# Side-chain swaps in a minibinder against a halobacterial DUF317 protein

The target is a DUF317 domain-containing protein from Halobacteria, and the sequence used may be a single domain of it. Its site combines loops with parts of helix and strand, mixing hydrophobic side chains with serines, threonines and acidic residues.

Target sequence: MAVHNSREEGDRVGTLPGVVPFSLEYSTRLSWELGSRSVQDEEATLLGTWTHEGRKWRVSLFAVTSETALIRVRTPVGRERFYGAIRSELDSALQELESTPLWHRLE

Starting binder, a helical design of 84 residues: SRFQRQLRFLKKLNEYMLEIAEREGLPGAARELRAFIKDLDSMARTGSRRGFRILKLLILREAEDFAASQGVSVEEFMAEAMAN

Here is the predicted structure of the unmutated complex.
């Protein structure tokens, strides 16, 4: 564990920021270019956007295909991070986002 | 076409990983690999490239993990997948 490159391990696991109230078992971080183009070119369909009260974090969930998903996280300084994921894991992600009092739906 | 060749390659890679997952009792991985195969089959049938780059990246990242579990490079792993 301690000997692994943390950058590589983070990319492989696709670990979401800790403030996000859910985790994904199988995901990977995407380049900004791939993620932003997927949204811009309408390859990803928005399912919803939530914000963290008082911290300006935002999380958006997108459907890409019947089996794959895209997650966009916007940090407080305005940087966007994109993650590819398995669509079936979004059910628990939606449940957590809707049940936590710290996150509020914007759209 | 080149797109159809890529889909066939990725499907064989998924099938090889699925065989390993089933042999080693990894039902979570097996479910995800079957989902990837379903997407690949749909893209092959329709010709749609929607989401292909994301799907490919997810599959290749999974292959890196499987290769590591087998003690080989991902290049060696993919070569074995193509050979059976």
């Amino acid at each position: 564990m301690a000997v692994h490159n943390s950058r590589e391990e983070g990319d492989r696991v696709g670990t979401l920021p800790g403030v996000v109230p859910f985790s994904l078992e199988y995901s990977t971080r995407l380049s900004w270019e791939l993620g932003s183009r997927s949204v811009q070119d309408e390859e990803a369909t928005l399912l919803g956007t939530w914000t963290h009260e008082g911290r300006k974090w935002r999380v958006s969930l997108f459907a890409v295909t019947s089996e794959t998903a895209l997650i966009r996280v916007r940090t407080p300084v305005g940087r966007e991070r994109f993650y590819g994921a398995i669509r079936s894991e979004l059910d628990s992600a939606l449940q957590e986002l809707e049940s936590t009092p710290l996150w509020h739906r914007l759209e | 076409s080149r797109f159809q060749r890529q889909l066939r390659f990725l499907k064989k890679l998924n099938e090889y990983m699925l065989e390993i997952a089933e042999r080693e009792g990894l039902p979570g991985a097996a479910r995800e690999l079957r989902a990837f195969i379903k997407d690949l089959d749909s893209m092959a049938r329709t010709g749609s490239r929607r989401g292909f780059r994301i799907l490919k990246l997810l599959i290749l990242r999974e292959a890196e993990d499987f290769a590591a579990s087998q003690g080989v490079s991902v290049e060696e792993f993919m070569a074995e997948a193509m050979a059976n």

At the start, binder helix 2 lies against target Tyr26, Thr65, Glu67 and Ile86, while helix 3 meets target Thr28, Leu30, Leu34, Val64, Thr68 and Gly84. All structures and outcomes here are computed predictions, untested by experiment. Each trial is compared with the working design, the best one so far.

## Trial 1: A29Y, A35H and L58T

With A29Y, A35H and L58T, the binder is far less likely to bind, by the model, and the swaps are dropped. Beforehand, binder Ala29 grazes target Tyr26, Ala35 rests on target Glu67, and Leu58 sits among target Ser27, Thr28, Thr68 and Gly84. The variant cannot be placed reliably, so either added bulk at the alanines or the loss of leucine could be responsible.

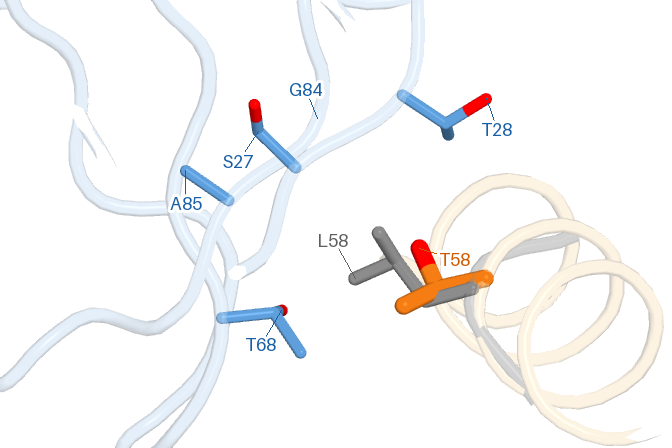
L58T beside target Ser27, Thr28, Thr68 and Gly84, with the old side chain gray, the new one orange and target residues blue. Each close-up shows one of several predicted models, with close polar atoms joined by dashes; the text goes by what most predictions agree on, which may be fewer bonds.

## Trial 2: K38S, L55Y and L58M

The model rates K38S, L55Y and L58M together as much less likely to bind, so the starting design stays. Serine cannot make the salt bridge between binder Lys38 and target Glu67, tyrosine enlarges a residue that only skims target Thr68, and methionine replaces branched Leu58 with a flexible chain. No dependable complex emerges, and no single swap can be blamed.

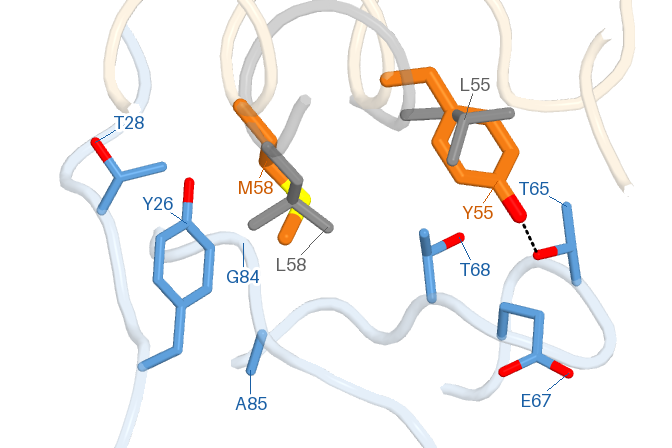
L58M and L55Y near target Thr28, Glu67, Thr68 and Gly84.

## Trial 3: E32Q and L57A

E32Q with L57A makes binding more likely in the model, and both swaps are carried forward. Binder Glu32 lies on target Tyr26 and Ile86, close to the negative charges of target Glu25 and Glu89. Neutral Gln32 keeps the Ile86 contact, plausibly without the repulsion. Binder Ala57 only brushes target Thr28 and Leu30, where leucine packed. The trial does not separate the two effects.

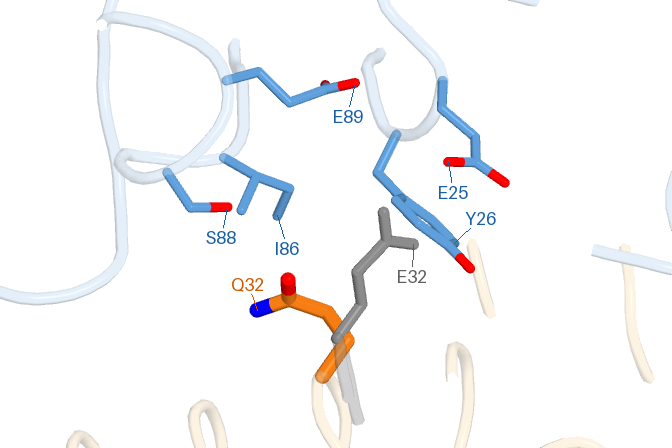
E32Q among target Glu25, Tyr26, Ile86 and Glu89.

## Trial 4: L26K and D65E

L26K and D65E leave the predicted chance of binding about the same and are not kept. Binder Lys26 loses leucine's faint contact with target Ala2 and Val3. Binder Glu65 exchanges aspartate's hydrogen bond to target His4 for a salt bridge with target Arg12, which may be an even trade.

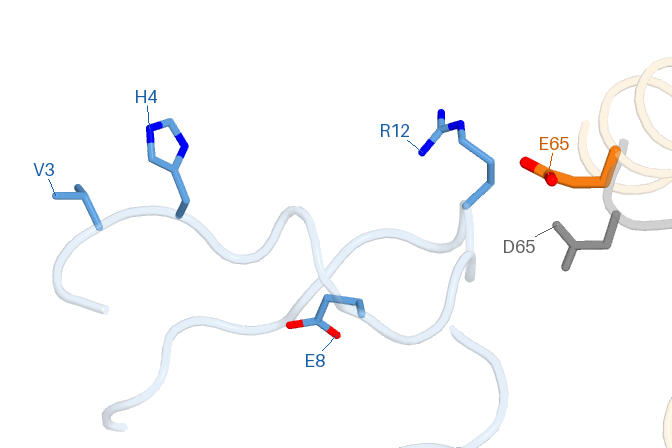
D65E with target Val3, His4, Glu8 and Arg12.

## Trial 5: F66M

After F66M the design is about as likely to bind, by the model, and phenylalanine stays. Binder Phe66, on helix 3, leans on target Val3, whereas methionine finds no lasting partner. This contact with the target's N-terminus seems to contribute little.

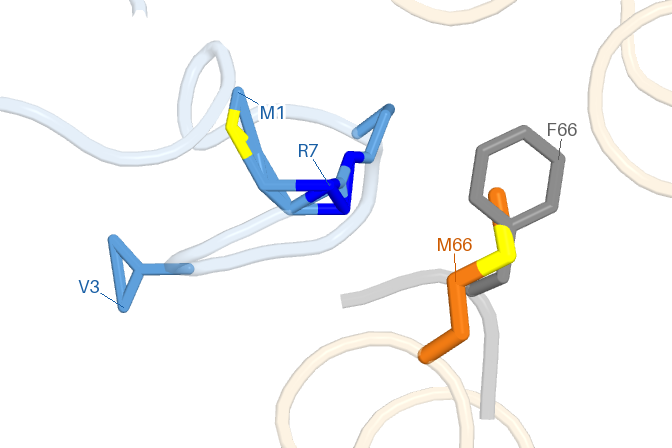
F66M near target Met1, Val3 and Arg7.

## Trial 6: L58H

L58H makes predicted binding far less likely and is discarded. Binder Leu58 fits against target Ser27, Thr28, Thr68, Gly84 and Ala85. Histidine hydrogen-bonds to Thr28 but packs against only Thr28 and Gly84. A flat, polar ring probably fills this space poorly, and neither its hydrogen bond nor a new salt bridge from binder Arg31 to target Glu25 compensates.

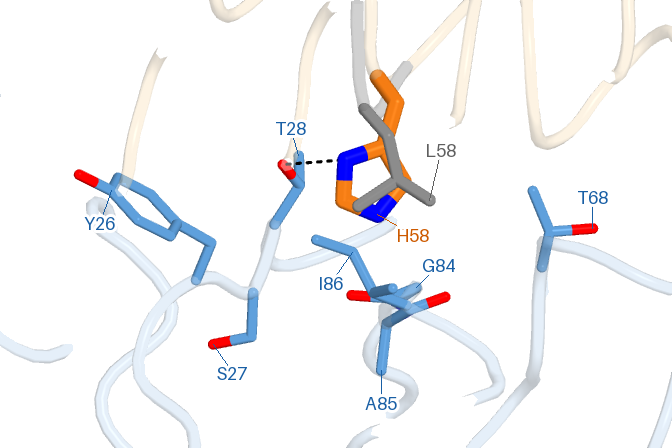
L58H among target Ser27, Thr28, Thr68, Gly84 and Ala85.

## Trial 7: L26A

The model finds L26A neither more nor less likely to bind, so the working design stands. Leu26, in a binder loop, grazes target Ala2 and Val3, and alanine grazes only Val3. Other contacts shift without net effect. As with lysine, removing this leucine appears to matter little.

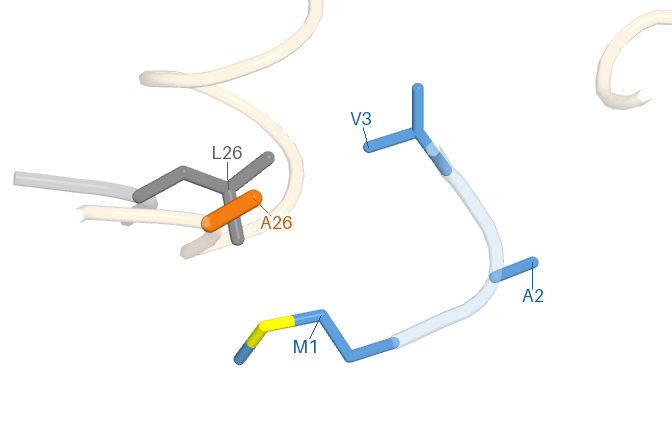
L26A beside target Met1, Ala2 and Val3.

## Trial 8: E62D

With E62D the binder is more likely to bind, by the model, and the swap is adopted. Binder Glu62 presses on target Tyr26, which the shorter aspartate hardly reaches. Binder Phe36 now meets that tyrosine, Arg31 pairs with target Glu25, and Asp39 contacts target Thr65, although Leu58 loses target Ala85. Since the charge is unchanged, the gain may come from letting helix 2 settle against the target.

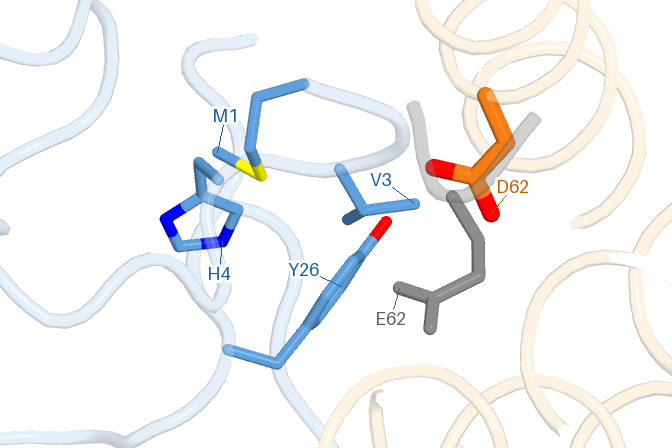
E62D with target Val3, His4 and Tyr26.

## Trial 9: S42E

S42E raises the modelled likelihood of binding and joins the working design. Binder Ser42, on helix 2, has no consistent target contact, while glutamate hydrogen-bonds to target Ser66. The longer side chain probably helps by reaching a loop hydroxyl that serine cannot, even though it adds negative charge facing an acidic target.

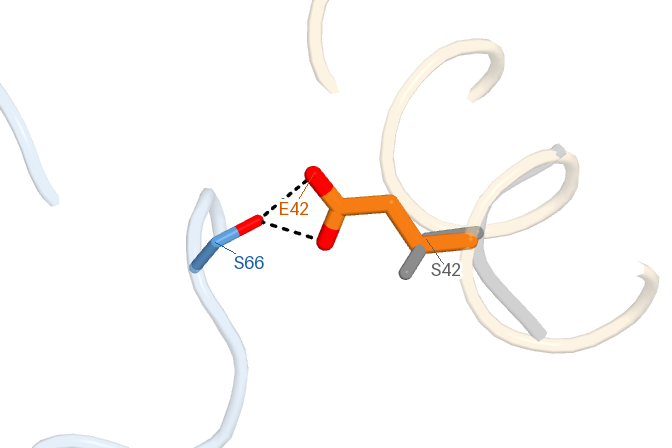
S42E and target Ser66.

## Trial 10: S69A

Predicted binding is about as likely with S69A as without it, and serine is retained. Binder Ser69 lies against target Ala2 and Val3, while alanine only skims target Met1. Again, contact with the target's N-terminus looks dispensable.

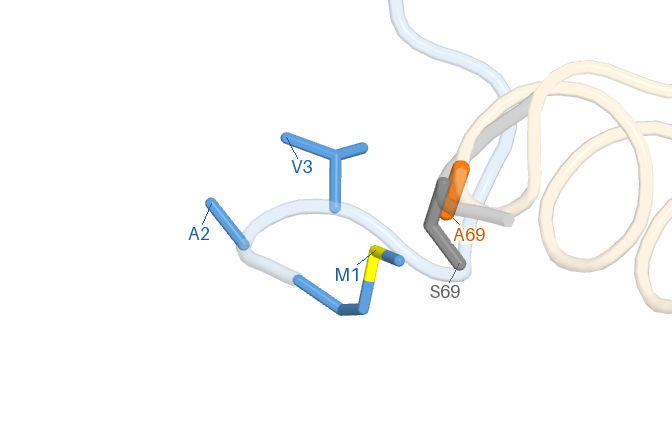
S69A near target Met1, Ala2 and Val3.

## Trial 11: D62E

D62E leaves the design far less likely to bind in the model, so aspartate stays. Binder Asp62 has no stable target contact at this stage. Glutamate gains a salt bridge with target Arg12, plus packing and a hydrogen bond with target Tyr26. However, hydrogen bonds from binder Asp39 to target Thr68 and from binder Glu42 to target Ser66 disappear. In this design, the local gains seem to come at the expense of helix 2.

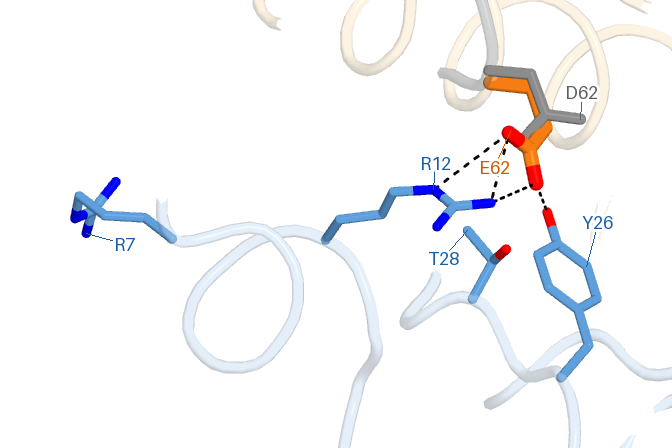
D62E with target Arg7, Arg12, Tyr26 and Thr28.

## Trial 12: I54N

By the model, I54N is much less likely to bind, and it is set aside. Binder Ile54 nestles among target Leu34, Ser38, Val64 and Leu70, a mostly hydrophobic patch. Asparagine instead hydrogen-bonds to target Thr68 and the backbone of Ala69. Binder Arg31 loses its salt bridge to target Glu25, and binder Asp39 ends up near the like charge of target Glu67. Polar bonds apparently cannot replace the nonpolar fit here.

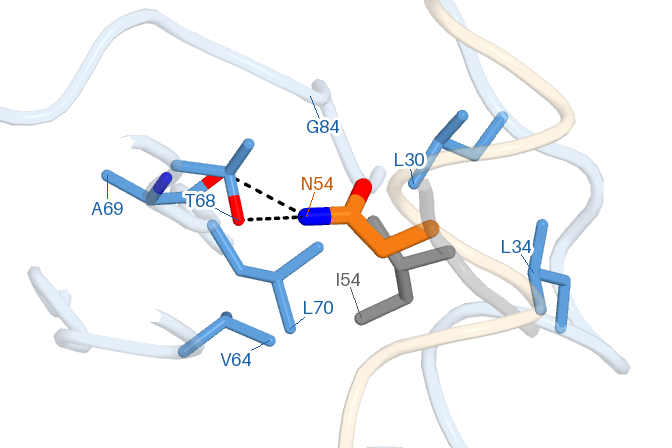
I54N among target Leu34, Val64, Thr68, Ala69 and Leu70.

## Trial 13: E24K and F36L

Together, E24K and F36L make no clear difference to the predicted chance of binding, and neither is kept. Binder Lys24 gives up a glancing contact with target Ala2. Binder Leu36 rests on target Ile86 just as phenylalanine does, suggesting that this contact does not require an aromatic ring.

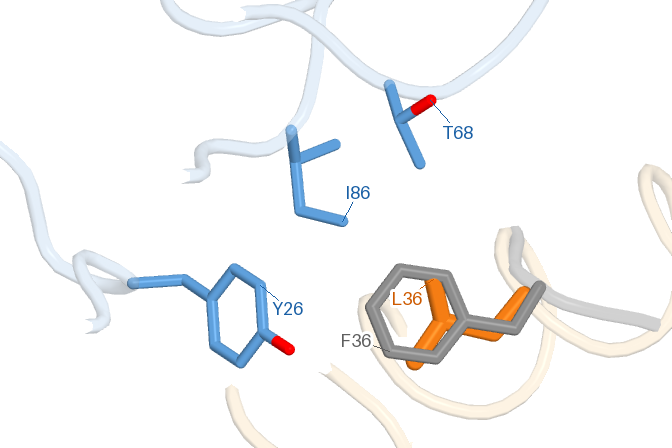
F36L beside target Tyr26, Thr68 and Ile86.

## Trial 14: R50K, M78I and E80R

The combination of R50K, M78I and E80R is more likely to bind, by the model, and all three are carried forward. Binder Arg50 hydrogen-bonds to target Thr45 and the backbone of target Glu42, whereas lysine only brushes target Glu43, Thr45, Val64 and Thr65. Binder positions 78 and 80, on helix 4, make no lasting target contact before or after.

Elsewhere, binder Ala29 gains contact with target Tyr26, Arg31 with target Ile86, and Gln32 hydrogen-bonds to target Thr28. Binder Phe36 leaves target Ile86, and Ile54 leaves target Leu34. Releasing the arginine's bonds may let the binder reseat, but the credit belongs to the swaps as a set.

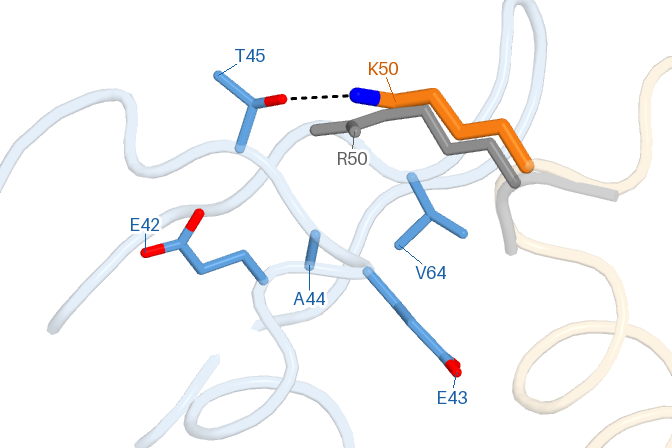
R50K near target Glu42, Glu43, Thr45 and Val64.

## Trial 15: F36Y

F36Y lowers the modelled likelihood of binding and is dropped. Both binder rings lie on target Thr68, and binder Asp62 gains a hydrogen bond to target Tyr26, so the contacts do not explain the loss. One possibility is that the added hydroxyl is costly to bury.

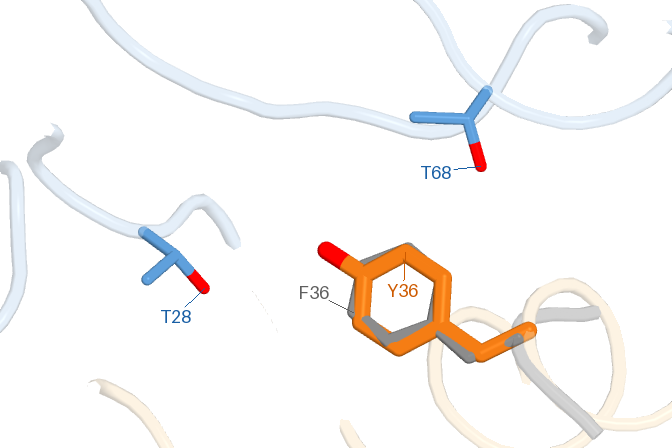
F36Y with target Thr28 and Thr68.

## Trial 16: D62E

Made on the current working design, D62E is about as likely to bind, by the model, and aspartate remains. Binder Asp62 now contacts and hydrogen-bonds to target Thr28, and glutamate extends both interactions to target Tyr26. The binder shifts, losing the Gln32 bond to target Thr28 and the contacts of Ala35 with target Ile86 and Phe36 with target Thr68. As in trial 11, helix 2 gives up contacts, but here the exchange seems to balance.

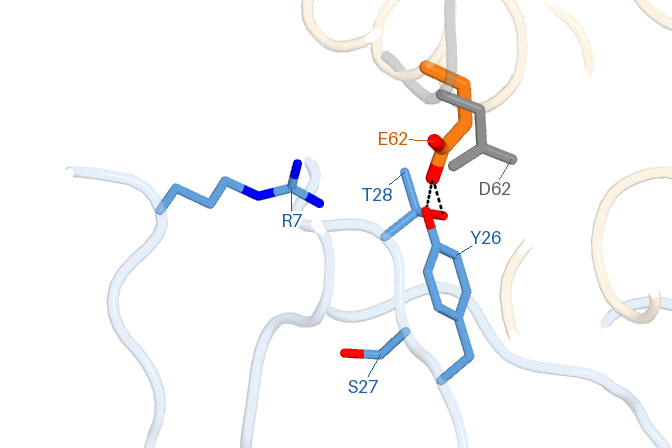
D62E beside target Tyr26, Ser27 and Thr28.

## The final design

The best design comes from trial 14 and carries E32Q, S42E, R50K, L57A, E62D, M78I and E80R. By the model, it is far more likely to bind than the starting design, and its interface is predicted with confidence.

Final sequence: SRFQRQLRFLKKLNEYMLEIAEREGLPGAARQLRAFIKDLDEMARTGSRKGFRILKALILRDAEDFAASQGVSVEEFIARAMAN

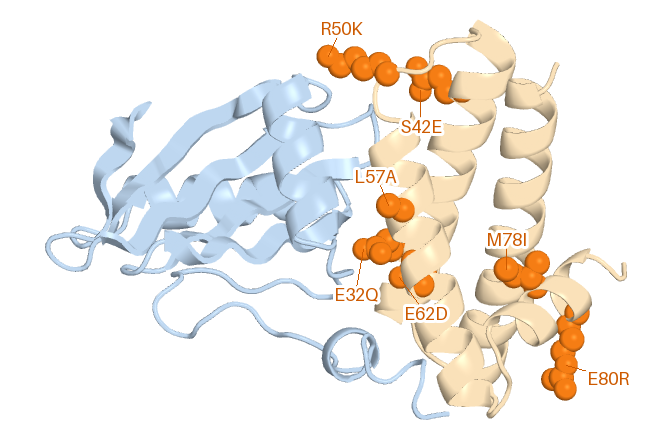
The whole final complex, with the target pale blue, the binder pale orange and side chains that differ from the start as orange spheres.

## What this target wants from a binder

The predictions favor branched hydrophobic side chains at the center of binder helix 3: Ile54 against target Val64, and Leu58 against target Thr28, Leu30 and Gly84. The polar replacements tried alone at these positions fare far worse despite making hydrogen bonds. Nearby, binder Arg53 forms salt bridges with target Asp41 and Glu43, and Arg61 bonds to the backbone of target Arg29, though neither is varied in these trials.

On binder helix 2, the favored pattern is polar contact with the target stretch from Thr65 to Thr68, through Lys38, Asp39 and Glu42. Of these, only Glu42 has its benefit isolated. Binder position 36 suits nonpolar phenylalanine, and apparently leucine, better than tyrosine. Neutral Gln32 near the target's glutamates, small Ala57 and Lys50 are each favored only as part of a combined change.

At binder position 62, aspartate is the safer choice, as glutamate ranges from equivalent to far worse depending on the surrounding design. Swaps facing the target's N-terminus change little. Above all, the predictions argue against gaining a local hydrogen bond or salt bridge at the cost of helix 3's hydrophobic packing or helix 2's polar contacts.